# Mutating a helical minibinder against a DUF1016 family protein

This site asks a binder to cover a patch of nonpolar side chains, spread over helices and loops, while accommodating the charged and polar groups among them. Burying hydrocarbon is generally favorable, but a polar group that loses its water needs a new partner. The target is a DUF1016 family protein from Bacteroidota, possibly a single domain of it.

Target sequence: MEKNATNVVLVSEIKTLIEQSKQQLAVVVNATMSELYWRIGKRINQELIHLESNEKYGKQIVATLWRQLESEYGSSFSEKNLRRMMQFAKVFPDEKIVVSMIRNLSWSHIKELLQLDKTNFRVAEYLTLLPPQEVL

Starting binder: SFFKRLKSLFQTELQEIKESGDEDEYEIFQKFAKQLRSIMLSYRARRKKKKEENGEDDEEEEELDELLEFLSSV

In silico complex, binder last:
């Protein structure tokens, strides 16, 4: 019984260390993945702007890109998720906001936020690559 | 309870920013709060037009209103 009190304190302290490390790791993972997905979306959006005068070529490259990414990196890079990454970069164009405020959200939560925003990036308008314009 | 989780998360973030005294981070938070508020207001308006029914939506609607109140106070 007397040694059990010491064991309880030791176990509690070790559990605290474990949970603190897990929580810190989760924060780093969320920030890393959120920023990665934002950067991917931004880069694809930039590429589609540069290819608007070559519509056929741009559509073929984009389709091939998404299939290759999904094949090599898995379902996280499905065409649907890539479109959500592209939307993410359109809705939140300011990198400082993404890195500072959104990093603690999981990708699942970010997708829920994007679903709440019905504005502006229907697939057809996105694929036509409108000229740069101010965000309203 | 997505809206309640968002509110709790960003209340904690705001408190940490205030404790640090980082004015640049506070300005970034204010910009974010304005943008998020705009998204949430637009969603609430569309939801009201789309559904008139009471009940289940009342709980989610209250959490949304609490989030909007928080965002407006920043």

All structures and binding effects here come from computation, not measurement. The binder has 74 residues and meets the target with two helices; any residue numbered higher than 74 belongs to the target. Each round mutates the baseline, the best design so far, and is compared with it.

## Round 1: E13M

With E13M, predicted affinity for the target drops sharply. Binder E13, in helix 1, only grazes target S100, M101 and N104, and the methionine variant cannot be placed reliably on the target. Such light contacts do not explain so large a loss. The starting design remains the baseline.

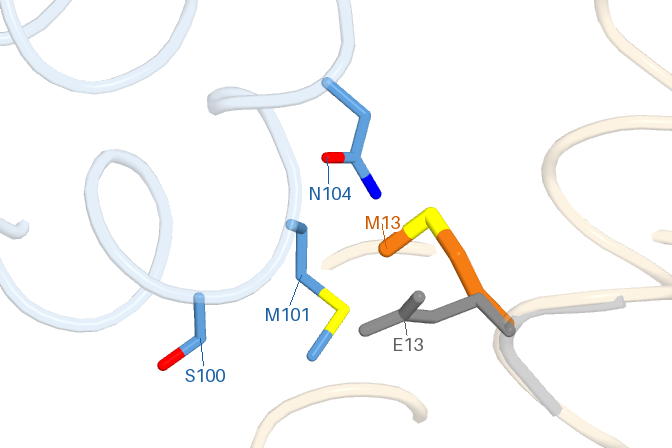
E13M laid onto the earlier design's pose near target S100, M101 and N104, with the old side chain gray, the new one orange and target residues blue. The close-ups each come from a single predicted structure, whose polar contacts are dashed; the description keeps to bonds found in a majority of the models.

## Round 2: L36K

After L36K, the binder is predicted to bind far more loosely. L36, in helix 2, rests against target L113, and with lysine no dependable binding mode emerges. A charged amine is probably costly to bury against leucine. L36 stays.

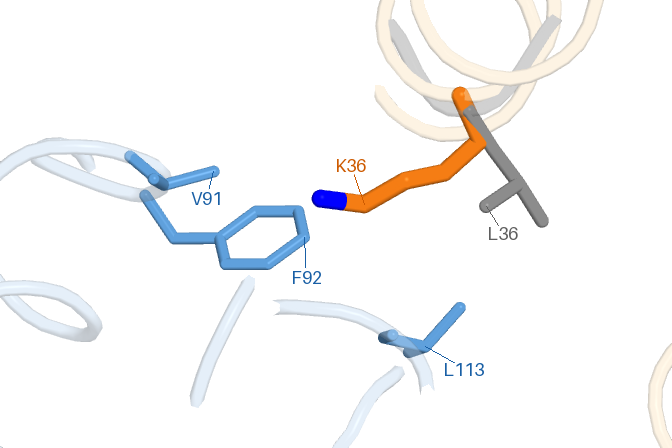
L36K laid onto the earlier design's pose, with target V91, F92 and L113.

## Round 3: F29Y

Against the target, F29Y makes for a much worse binder in the prediction. The helix 2 phenylalanine lies against target M101, while the tyrosine variant's position is uncertain. The added hydroxyl may lack room or a hydrogen-bond partner, either at the interface or within the binder. The mutation is dropped.

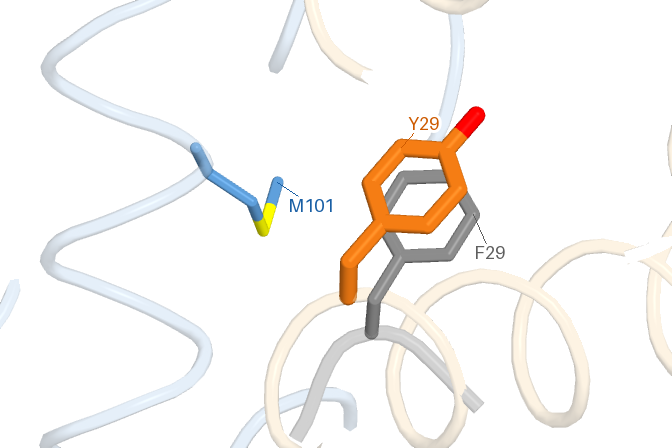
F29Y beside target M101.

## Round 4: L9I+Q35I+M40F

Assuming the binder acquires L9I+Q35I+M40F, the complex is expected to be much less stable. In the baseline, L9 of helix 1 touches target N104 and L105. In helix 2, Q35 hydrogen-bonds to the target V91 backbone and leans on F92, while M40 meets L116.

The set adds branching, removes an amide and introduces a rigid ring. The variant has no trustworthy placement, and this round cannot tell which change is responsible. None is kept.

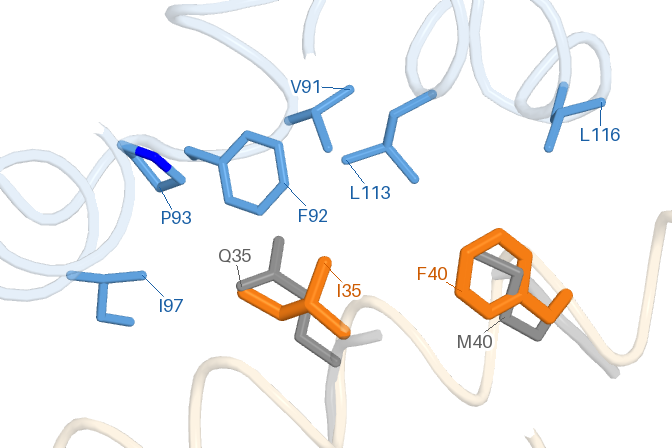
Q35I and M40F with target V91, F92, P93, I97, L113 and L116.

## Round 5: F10D

The predicted binding outlook for F10D is strongly negative. F10, in helix 1, covers target L105; with aspartate, the model finds no convincing fit. A short carboxylate presumably gives up the ring's nonpolar contact and gains no partner in return. F10 stays.

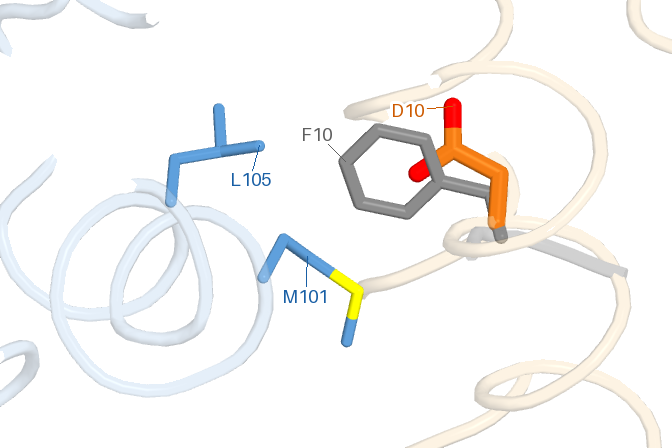
F10D laid onto the earlier design's pose, with target M101 and L105.

## Round 6: R5V+L36N+I39S

With R5V+L36N+I39S, modelled affinity worsens greatly. Binder R5 in helix 1 lies along target H109, while in helix 2, L36 meets L113 and I39 meets L116 and D117. The variant's orientation is unresolved. Making two hydrophobic side chains smaller and polar plausibly weakens the packing, though the shortening at position 5 may also matter. The baseline is unchanged.

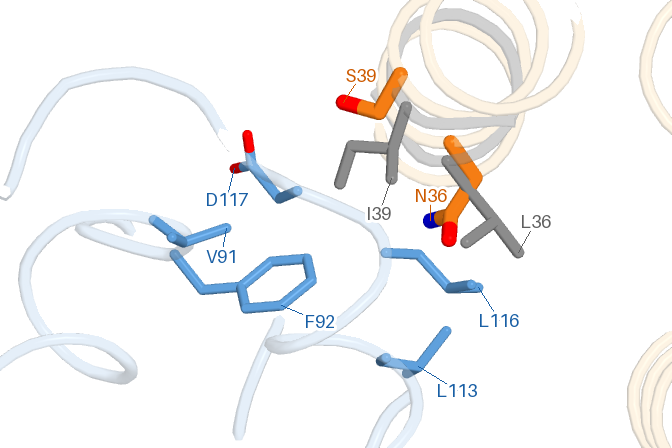
I39S and L36N laid onto the earlier design's pose, with target V91, F92, L113, L116 and D117.

## Round 7: L9I

After L9I, the binder is predicted to bind more tightly. Leucine touches target N104 and L105, whereas isoleucine keeps only the L105 contact. Branching closer to the backbone may fit this spot better, although the contacts alone do not explain the gain. L9I enters the baseline, and its result suggests that round 4's loss involves the other mutations or their combination.

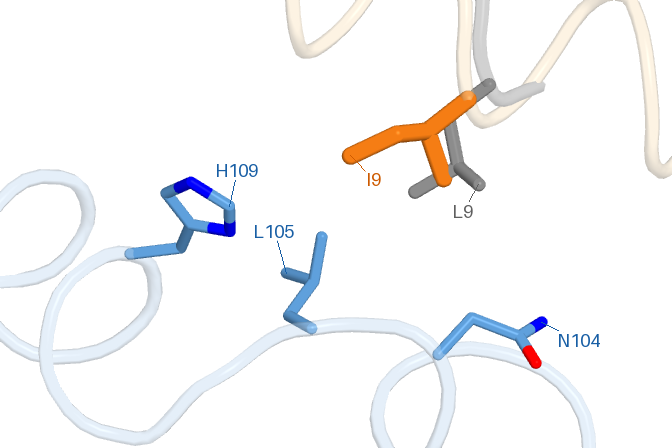
L9I with target N104, L105 and H109.

## Round 8: I39R

I39R is predicted to make a far worse binder. Isoleucine sits against target L116 and D117. Arginine instead touches V91 and forms a salt bridge with D117, leaving L116 behind. The ion pair apparently does not repay the loss of compact hydrophobic packing, so I39 stays.

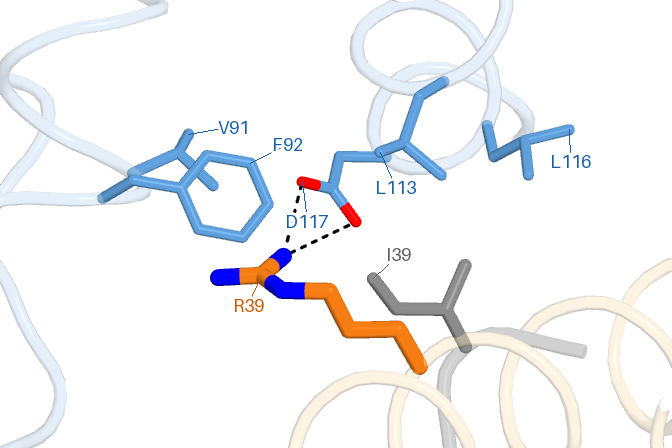
I39R with target V91, F92, L113, L116 and D117.

## Round 9: F2Y+E25A+L36I

If the binder acquires F2Y+E25A+L36I, the modelled complex becomes far less stable. F2, near the start of helix 1, nestles among target H109, E112, L113 and L116. In helix 2, E25 touches M101 and L36 touches L113. The variant cannot be positioned with confidence. An extra hydroxyl, a truncated side chain and a shifted branch could each disturb the fit, and all are discarded.

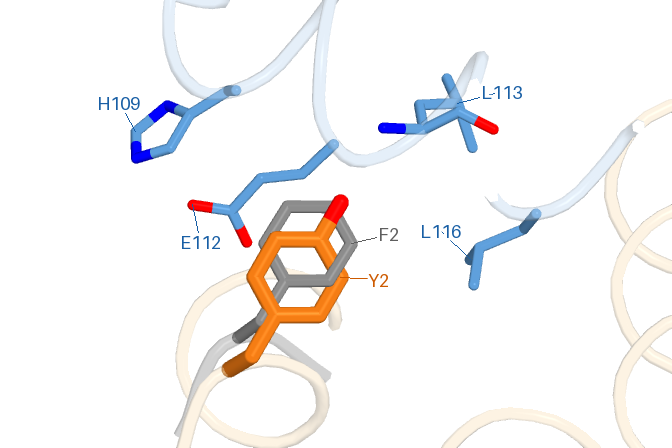
F2Y laid onto the earlier design's pose, with target H109, E112, L113 and L116.

## Round 10: F2Y+Q35V+Y43V

For F2Y+Q35V+Y43V, the computed binding outlook is very poor, and no clear arrangement of the complex emerges. Besides altering the F2 ring, the set removes Q35's hydrogen bond to target V91 and shortens the side chain facing F92. It also takes away the helix 2 ring, Y43, that covers L116. The valines may be too short to reach, but their effect cannot be separated from F2Y. The baseline stands.

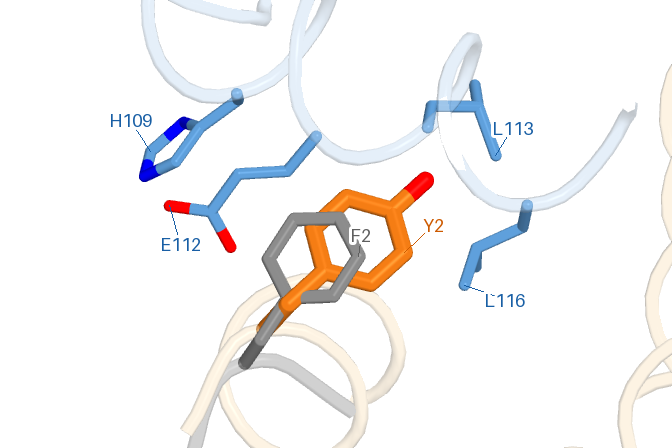
F2Y laid onto the earlier design's pose, shown against target H109, E112, L113 and L116.

## Round 11: Q35N

With Q35N, predicted affinity falls steeply, and the binder's placement becomes unreliable. Asparagine keeps the amide but is one methylene shorter. It may therefore miss the target V91 backbone while also offering F92 less nonpolar surface. The mutation is not kept.

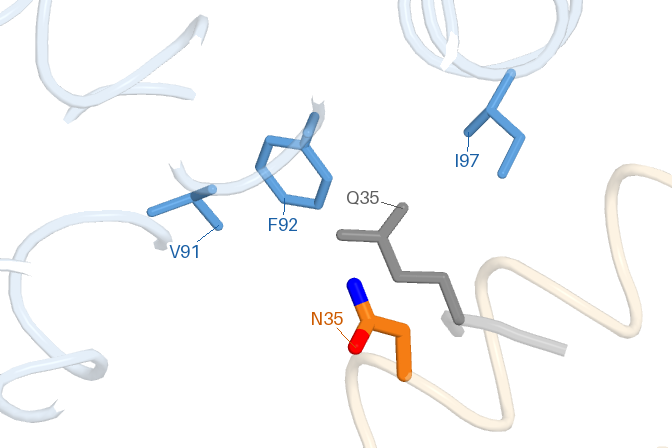
Q35N with target V91, F92 and I97.

## Round 12: I28S+F29Y

After I28S+F29Y, the binder is expected to bind much more weakly. In helix 2, I28 contacts target K96, I97 and M101, and F29 also meets M101. The double mutant has no well-defined fit. Serine would remove most of I28's packing surface, but F29Y alone already fares very badly, so the cost of I28S is unknown. Both are dropped.

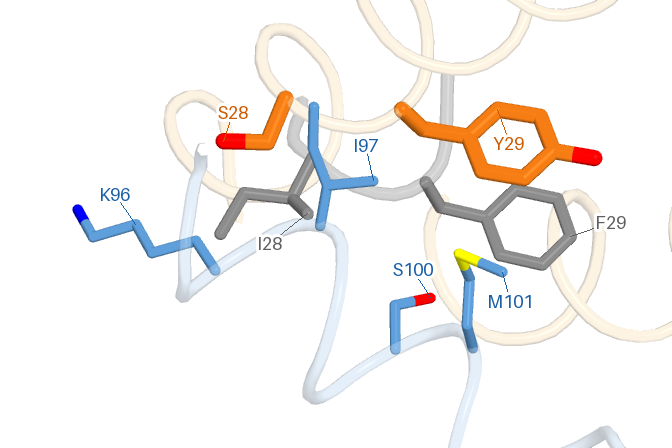
I28S and F29Y with target K96, I97, S100 and M101.

## Round 13: E13M+Q35I+S42R

Against the target, E13M+Q35I+S42R makes for a better binder in the prediction. E13, which hydrogen-bonds to target N104 in the current baseline, becomes a methionine lying against that residue. I35 gives up the hydrogen bond to V91 but keeps contact with F92. In helix 2, S42 has no persistent target contact, whereas R42 forms a salt bridge with D117.

Elsewhere, binder I9 picks up target N104 and I39 picks up L113, while E25, I28 and F29 all lose M101, suggesting a shift in how the binder sits. Unlike I39R, this set reaches D117 while keeping isoleucine at 39, which may help, though no mutation can be credited alone. E13M and Q35I also appear in earlier variants with much weaker predicted binding, so context seems to matter. All three join the baseline.

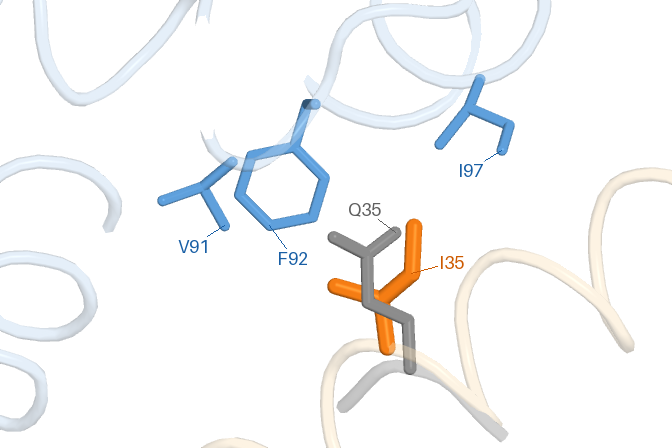
Q35I with target V91, F92 and I97.

## Round 14: I9Q

Assuming the binder acquires I9Q, the complex is expected to be much less stable. I9 touches target N104 and L105. Glutamine stays against N104 and hydrogen-bonds to its backbone, and binder M13 gains contact with M101, but position 9 loses L105. Since leucine and isoleucine both reach L105, that nonpolar contact appears to be worth more than the new hydrogen bond. I9 stays.

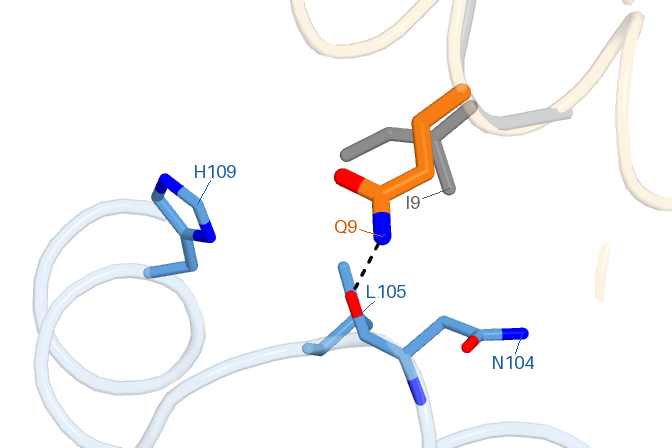
I9Q with target N104, L105 and H109.

## Round 15: F32N

The predicted binding outlook for F32N is strongly unfavorable. F32, in helix 2, fills the space among target F92, I97 and M101, and the asparagine variant has no reliable binding mode. A small amide probably leaves that hydrophobic cluster underfilled, with its own polar atoms unpaired. The mutation is dropped.

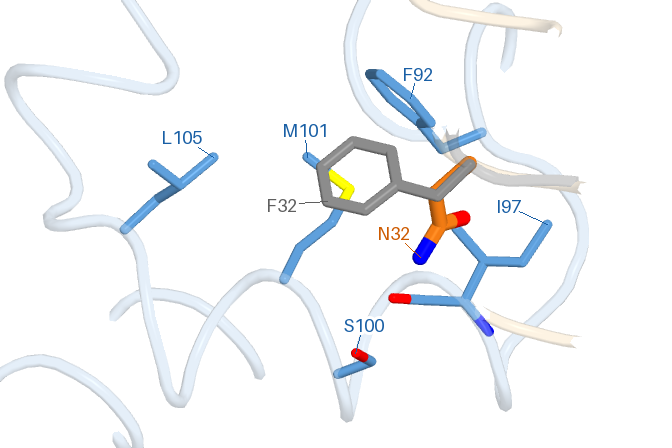
F32N laid onto the earlier design's pose, with target F92, I97, S100, M101 and L105.

## Round 16: F2Y+M13L+R46M

With F2Y+M13L+R46M, computed affinity worsens markedly, and the complex is poorly defined. The set changes the F2 ring, reshapes the side chain facing target N104, and removes the helix 2 arginine that hydrogen-bonds to the L116 backbone. Methionine's side chain cannot donate that bond. Every set containing F2Y fares very badly, which casts suspicion on it, but it is never tested alone. None is carried forward.

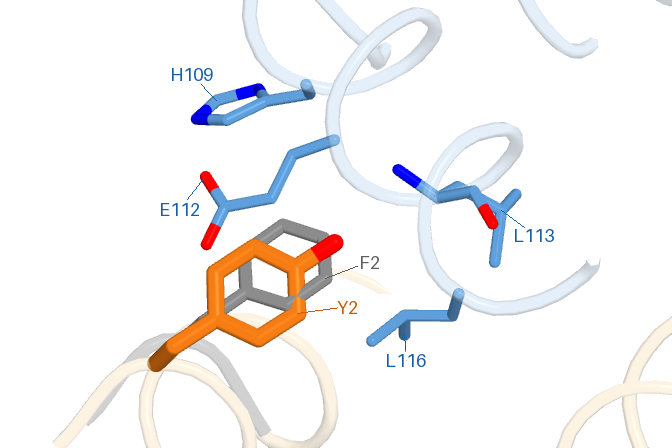
F2Y laid onto the earlier design's pose, beside target H109, E112, L113 and L116.

## Round 17: F32L+K34D

After F32L+K34D, the binder is expected to bind more tightly. L32 keeps the contacts with target F92, I97 and M101, so the position seems to need a nonpolar side chain but not necessarily a ring. Position 34, also in helix 2, makes no lasting target contact as lysine or aspartate. The contacts do not reveal whether leucine's shape or the charge reversal brings the gain. Both enter the baseline.

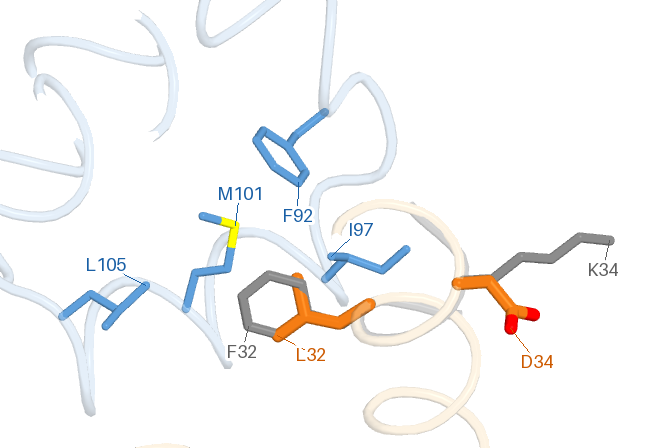
F32L and K34D with target F92, I97, M101 and L105.

## Round 18: K51G

K51G leaves the binder about the same in predicted affinity. Neither lysine nor glycine at this helix 2 position holds a contact with the target, which fits the lack of a clear effect. The baseline keeps K51.

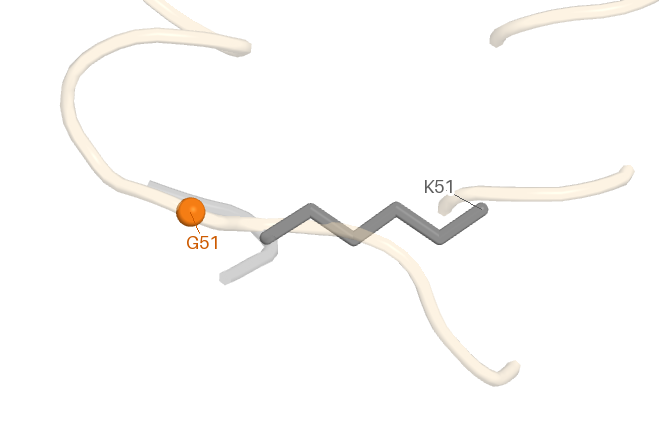
K51G, with no target residue close enough to be drawn.

## The resulting design

The best design overall is the round 17 baseline, carrying L9I+E13M+F32L+K34D+Q35I+S42R. It is predicted to bind far better than the starting design, with a confidently modelled interface.

Final binder: SFFKRLKSIFQTMLQEIKESGDEDEYEIFQKLADILRSIMLRYRARRKKKKEENGEDDEEEEELDELLEFLSSV

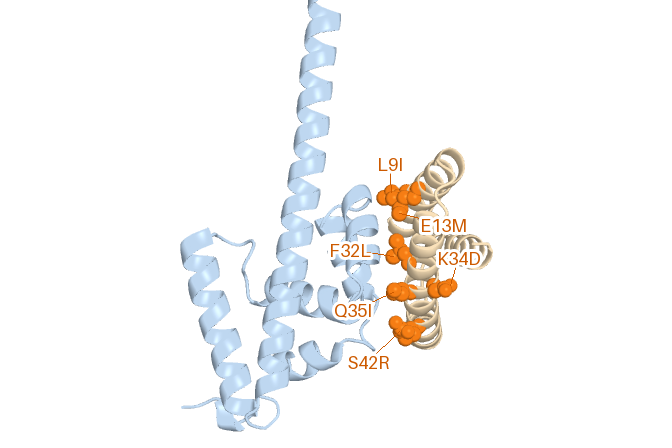
The whole final complex, with the target pale blue, the binder pale orange and side chains that differ from the start as orange spheres.

## What this target wants from a binder

The predictions favor a largely hydrophobic face across both helices. In helix 1, binder I9 and F10 cover target L105, F2 sits among H109, E112, L113 and L116, and F3 adds to L116. In helix 2, L32 fits among target F92, I97 and M101, with I28 on K96 and I97, and I35 on F92. L36 and I39 meet L113, while M40 and Y43 cover L116. The evidence for nonpolar side chains is clearest at 9, 10, 32, 36 and 39, where single polar or charged replacements cause large predicted losses.

Polar contacts appear best placed around that face. In the final model, binder R42 pairs with target D117, E25 pairs with R103, and R46 hydrogen-bonds to the L116 backbone, although their individual contributions are untested. M13 and I35 are favored only together with R42 on the L9I background.

The predictions argue against trading hydrophobic packing for a salt bridge or hydrogen bond, as I39R and I9Q do. They also disfavor tyrosine at 29, asparagine at 35 and, less certainly, tyrosine at 2.